Interface substitutions in a nanobody designed against YtrA

The starting design is a 120-residue nanobody (VHH) that sits on a patch of helices and loops in YtrA, an HTH-type transcriptional repressor from Bacillota. All structures and outcomes described here are computed predictions, and none has been checked by experiment. Residues are numbered sequentially along each chain, not by an antibody scheme.

Target sequence: MIKIDNNSSKAIYEQIYDEMTRLILSKALKPDEKMPSVRELAAMIKINPNTIQKAYKSLEEDNYIYTVKGKGNFVKNADEIRSVHIKTMEEQLNSTIRSLKELGLEDEEVIRLVKNILNEGNK

Starting design: EVQLVESGGGLVQPGGSLTLSCAASGFSIDGVVMAWYRQAPGKKRELVAGVYSAAIIIYMDSVKGRFTISRDNAKNSVYLQMNSLRAEDTAVYYCAAFISGPDSEVTLYWGQGTLVTVSS

Predicted structure:
């Protein structure tokens, strides 16, 4: 169920983006499922089509959906969604490692921290 | 060729239930936004509920928790389960289909309507 709150601090396009990512990540929208067209969704929920288009463009840029010219927008394969999340996590890890090295940790100490974290996850 | 035929309307007491049906012909409802609208005497036609898929459904605030829209692609039909009916739900109920043309223009197609009367 898609919910839009005009009283929210979030812009309407952000709410649409968040609702669609929630449905995709929960598998309520399945890989290769066809999304409603921009105009169909706009008519259904009575939102300006340009707002829907902006949300869909952001979903495509973030690899949640893909476009087939003349056919519409479709939910991306789970592996492709996973790749985007891994890349985001890599960027966060890089930032964390830089911070640790600024505190004076050597490469060996950083490697040891990562190994300890991995051993805890094996439990 | 697009046809929508509603059924299931009638007279019901407050607090009662009805199930409306909409049989579609001339097109497949698979991948089509289907909706129920209603029009009370002297009022504008208003959206009650819309469905694209099991994951993409909307309801107007006044019917949330009481009405359930559903679709059966195998029967090419859409349903509206109406529970806890109130006098203000009295209206002619219309099935609608949002059909996209080749240029991505959306046209609404309507059924003939079915009357629901909620009265003691």

CDR2 supplies much of the interface. Its A55 and I57 form backbone hydrogen bonds with target M1 and I2, while I56, I58 and Y59 rest on nearby hydrophobic residues. Binder Y52 hydrogen-bonds to the backbone of target K34 and lies against M35 and P36. From CDR1, V33 touches target M44. In CDR3, F98 covers target A43 and M44, and S100, S104 and V106 meet the target's charged pair R39 and E40. Each candidate is built on and compared with the reference, the best design up to that point.

According to the model, I58V probably leaves recognition of the target intact. Valine is one carbon shorter than isoleucine but still reaches target M44 and I45 from CDR2, so the extra carbon appears dispensable. The starting design remains the reference.

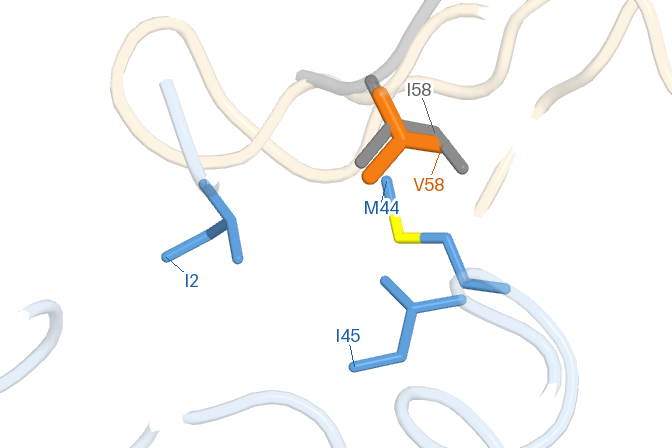
I58V with target I2, M44 and I45, showing the old side chain in gray, the new one in orange and target residues in blue. Dashes in these pictures mark polar contacts in a single prediction; only those that persist from model to model count as bonds in the text.

The predicted result of Y52W+I58L is much poorer binding. The model cannot place this candidate on the target with confidence, so there are no new contacts to compare with the old, and this result alone cannot assign the loss to either CDR2 substitution. Neither is kept.

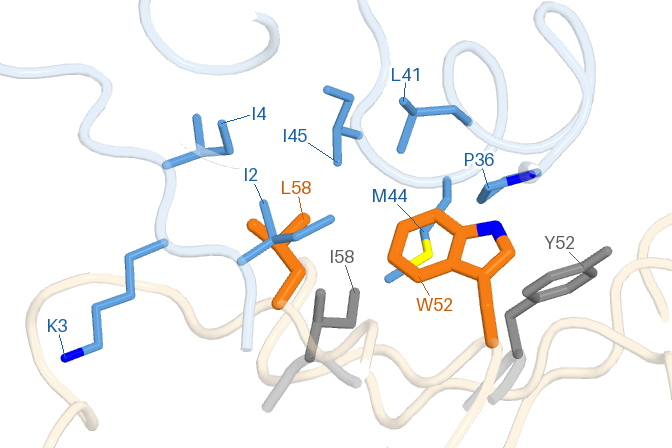
Y52W+I58L among target residues including I2, P36, L41, M44 and I45.

Following V33I, the binder is expected to hold the target more tightly. Where valine touches only target M44, isoleucine also reaches P36, E40 and L41. The added carbon plausibly fills spare room between CDR1 and the target helix, burying more nonpolar surface, although binder I56 loses its contact with M44. This candidate becomes the reference.

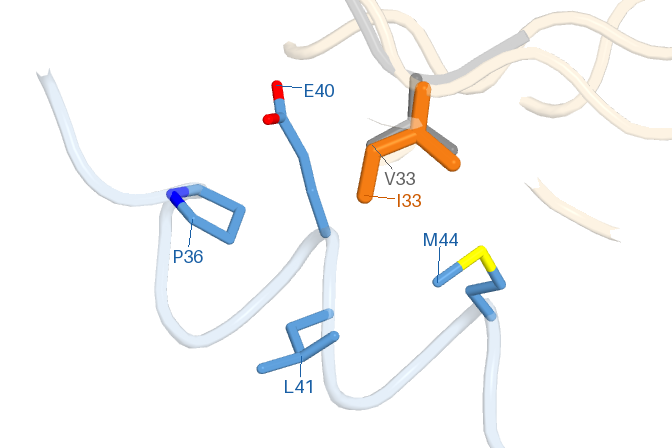
V33I with target P36, E40, L41 and M44.

For this binder, Y52W is predicted to hinder binding. Tryptophan preserves the hydrogen bond to the backbone of target K34 and the packing against M35 and P36, giving up only tyrosine's packing against K34. The larger ring may fit less comfortably, but so small a change in contacts does not fully explain the loss. Tyrosine stays.

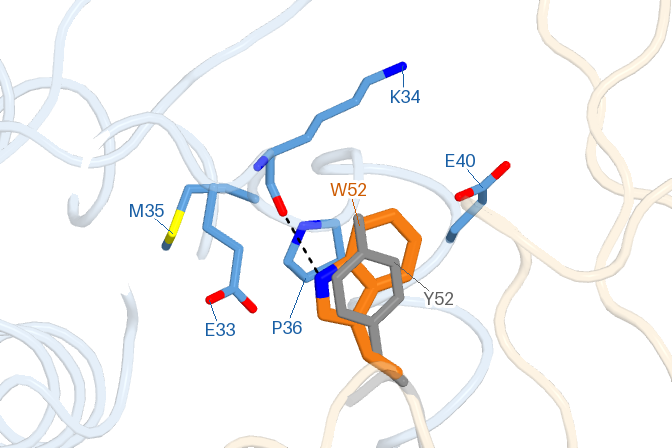
Y52W beside target E33, K34, M35, P36 and E40.

S53N is a probable improvement in modelled binding. Serine at this CDR2 position only grazes target L29 and E33, whereas the longer asparagine forms a hydrogen bond with E33. An amide is a good donor to a carboxylate, and this pairing likely accounts for the gain. The substitution joins V33I in the reference.

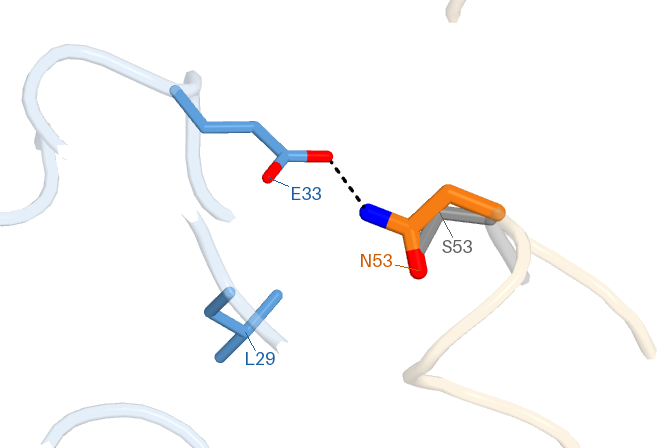
S53N with target L29 and E33.

Against the reference, Y52M likely loses heavily on predicted binding. No reliable arrangement of the complex emerges. Methionine has neither a flat ring to lay against target M35 and P36 nor a side-chain donor for the K34 backbone. Tryptophan has both, which may be why it costs less. The substitution is discarded.

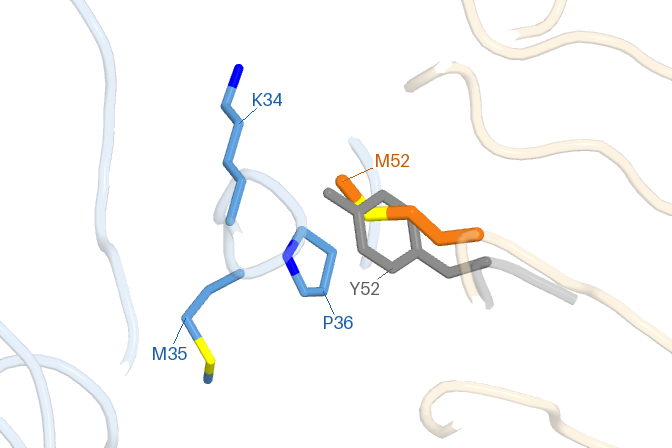
Y52M with target K34, M35 and P36.

In the model, V106D probably impairs recognition of the target severely. Valine in CDR3 lies against target R39 and E40, but aspartate scarcely reaches R39, and the backbone hydrogen bond between binder D103 and that arginine disappears. Although an acid might seem a natural partner for arginine, the carboxylate is costly to strip of water and may be repelled by E40. Valine is retained.

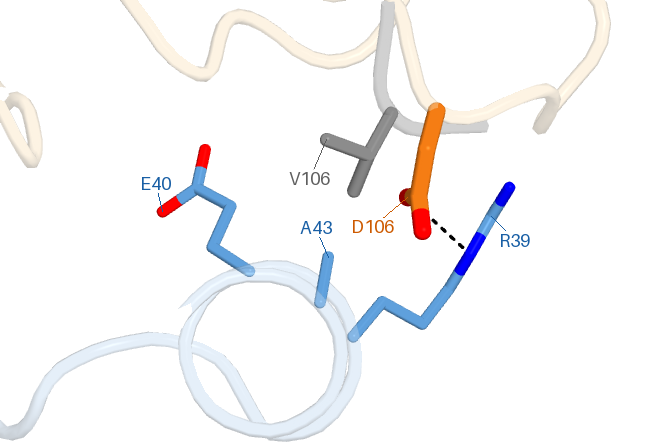
V106D near target R39, E40 and A43.

The computed verdict on I58L is that binding is essentially unaffected. Leucine only brushes target I2, M44 and I45, where isoleucine packs against the latter two, so a close fit here seems to matter little. This points to tryptophan as the main liability in Y52W+I58L, though that pair, made in a different background, fares worse than either substitution alone. The reference is unchanged.

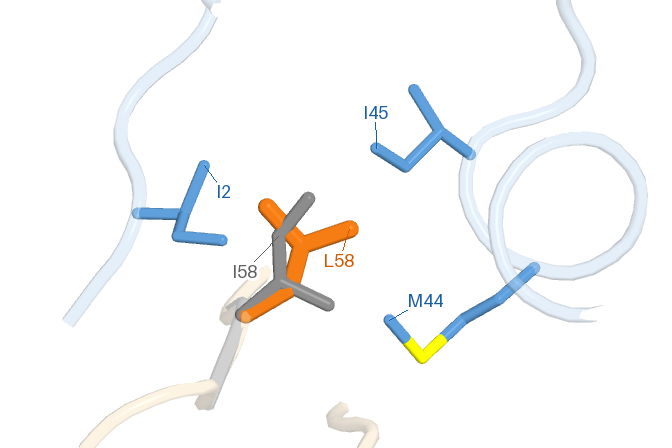
I58L with target I2, M44 and I45.

With S100T+L108E, the binder is predicted to bind more tightly. Threonine keeps serine's hydrogen bond to target E40 and adds one involving the backbone. Further along CDR3, glutamate replaces a leucine that has no consistent partner and forms a salt bridge with target K46. Elsewhere, binder A35 comes to rest on target M44 and framework Y37 hydrogen-bonds to the M44 backbone, while binder D103 loses its bond to target R39. Either substitution could be responsible for the gain, and both pass into the reference.

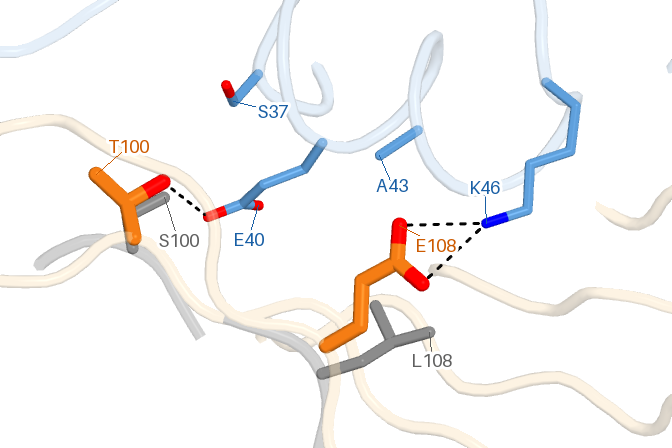
S100T+L108E with target S37, E40, A43 and K46.

In this binder, I33Y is expected to hinder binding greatly. Isoleucine nestles among target P36, E40, L41 and M44, whereas the tyrosine candidate has no dependable placement. Taken with V33I, this suggests a space that valine underfills and that is too small or too nonpolar for a phenol ring. Isoleucine stays.

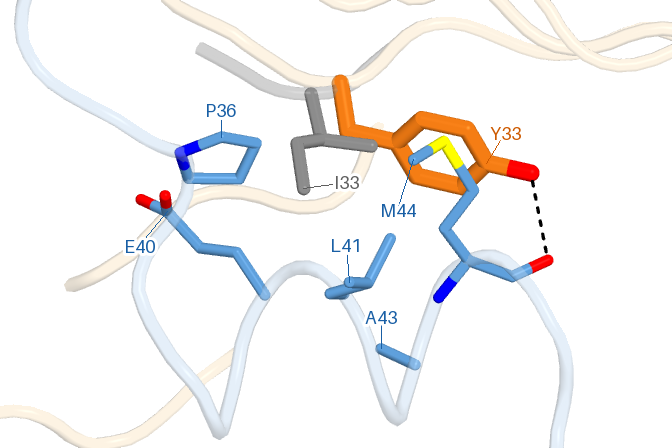
I33Y among target P36, E40, L41, A43 and M44.

S104G probably makes no difference to modelled binding. This CDR3 residue hydrogen-bonds to target R39 through the backbone, and glycine does the same, which would explain why the side chain is not missed. The reference keeps serine.

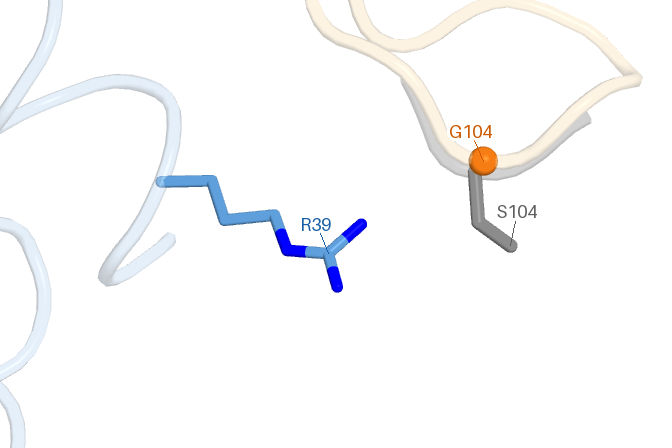
S104G beside target R39.

Compared with the reference, A55I+F98L likely loses on computed binding. In CDR2, isoleucine retains alanine's backbone bond to target M1 and its packing against L23, A28 and L29. In CDR3, leucine covers target A43 and M44 as phenylalanine does. Binder I33 does lose touch with target L41, but the contacts neither clearly explain the decline nor single out one substitution. Both are dropped.

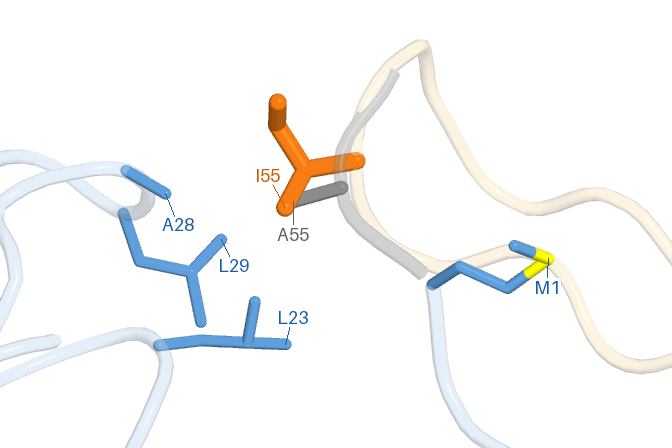
A55I with target M1, L23, A28 and L29.

The model indicates that F98M probably preserves recognition of the target. Methionine maintains the contacts with target A43 and M44 and extends to E40. An aromatic ring therefore appears unnecessary here if a flexible hydrophobic chain covers the same surface. With no clear gain, phenylalanine remains.

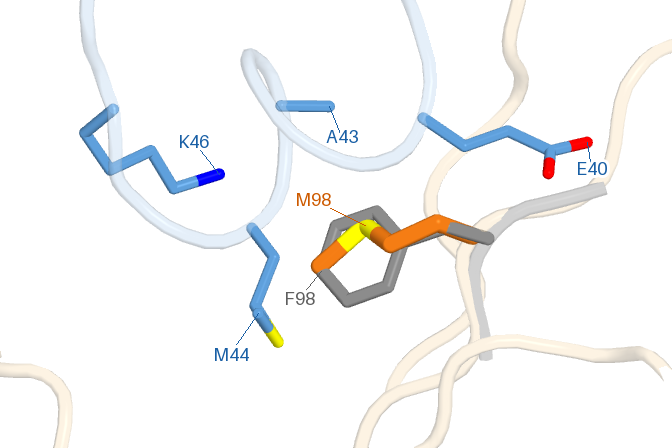
F98M with target E40, A43, M44 and K46.

For I58L, now made in the reference carrying S100T+L108E, the prediction is again unaffected binding. Leucine keeps isoleucine's contacts with target I2 and I45 but leaves M44, which binder L47 now touches. The position seems tolerant of similar aliphatic side chains, and isoleucine is left in place.

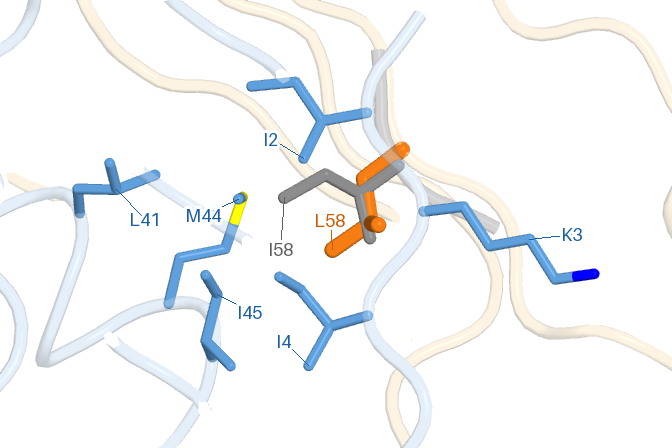
I58L among target residues including I2, L41, M44 and I45.

After A35V+N53M, the binder is expected to bind far less tightly. Valine in CDR1 still touches target M44, as alanine does, but methionine cannot reproduce asparagine's hydrogen bond to target E33 and makes only glancing contact with it. The lost bond is a plausible cause, yet crowding at binder position 35 could also contribute, and the pair does not separate the two. Neither is carried forward.

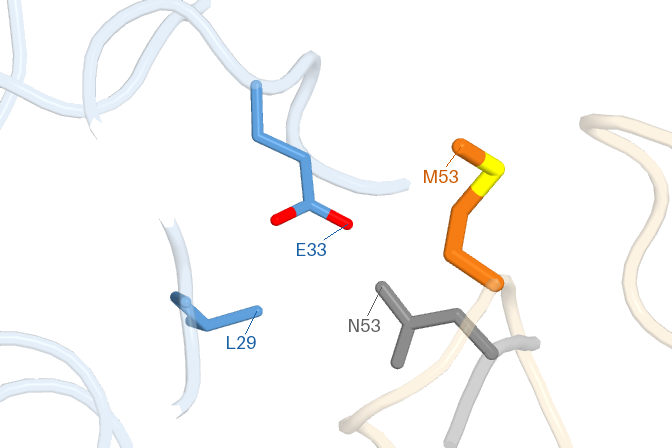
N53M with target L29 and E33.

For this binder, T100N hinders predicted binding. Asparagine keeps the backbone hydrogen bond with target E40, but its side chain merely rests against the glutamate. Serine and threonine both make a side-chain bond there, suggesting that a short hydroxyl-bearing residue has the geometry this site favors. Threonine is retained.

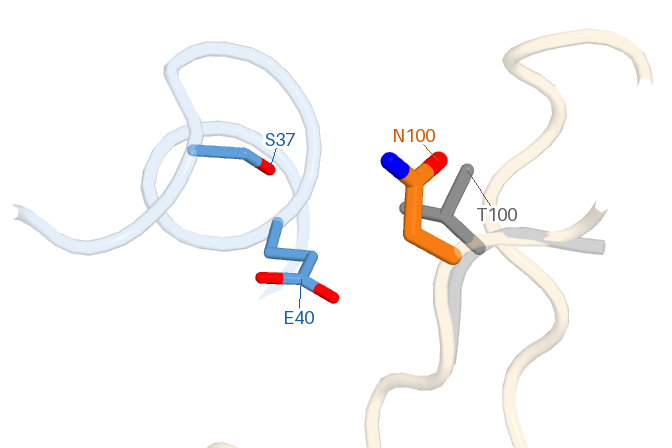
T100N with target S37 and E40.

A35I is a probable and large impairment of modelled binding. Alanine touches target M44, whereas the larger isoleucine makes no lasting contact with the target. Binder Y37 also loses its hydrogen bond to the M44 backbone, and binder I33 and I58 part from target L41 and I2, respectively. These scattered losses suggest that bulk here disturbs the seating of the surrounding surface. The substitution is rejected.

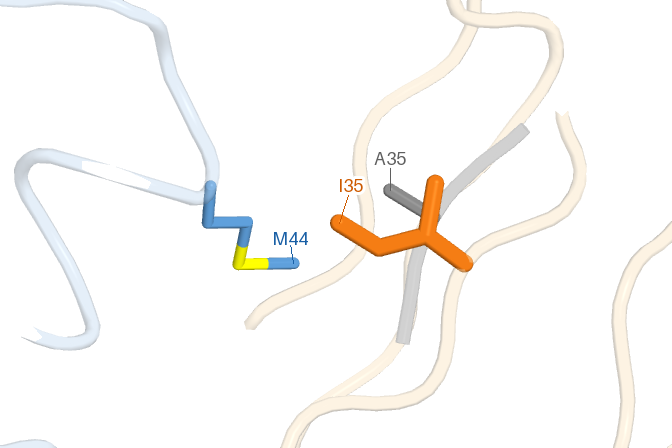
A35I beside target M44.

The best design overall is V33I+S53N+S100T+L108E. Its predicted binding is far better than that of the starting design, and its interface is modelled with moderate confidence.

Final design: EVQLVESGGGLVQPGGSLTLSCAASGFSIDGVIMAWYRQAPGKKRELVAGVYNAAIIIYMDSVKGRFTISRDNAKNSVYLQMNSLRAEDTAVYYCAAFITGPDSEVTEYWGQGTLVTVSS

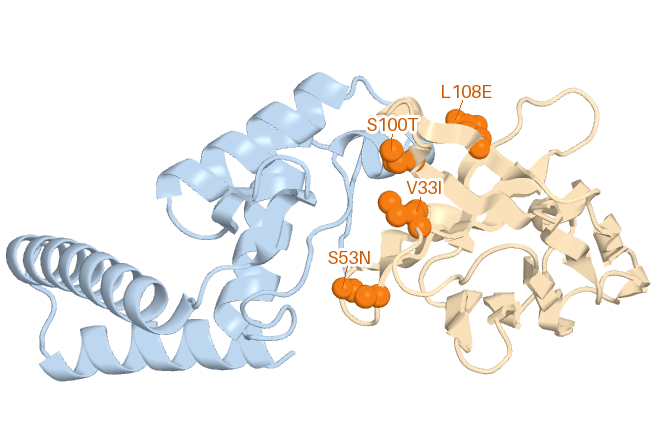
The whole final complex, with the target in pale blue, the binder in pale orange and the side chains that differ from the start as orange spheres.

The predictions favor a binder that fits closely around target P36 and M44 and offers polar partners to the charged residues nearby. On the binder, that means isoleucine at 33, a small residue such as alanine at 35, and tyrosine at 52, with the CDR2 backbone paired to the target's N-terminus. Around this core, they favor asparagine at 53 for target E33, and the combination of threonine at 100 for target E40 with glutamate at 108 for target K46. Binder position 106 does better with nonpolar valine than with aspartate, despite facing an arginine. There is latitude at 58 for valine or leucine, at 98 for methionine and at 104 for glycine. The changes to avoid, by these predictions, are tyrosine at 33, added bulk at 35, tryptophan or especially methionine at 52, an acid at 106, and side chains at 53 or 100 that give up the hydrogen bonds to the target's glutamates.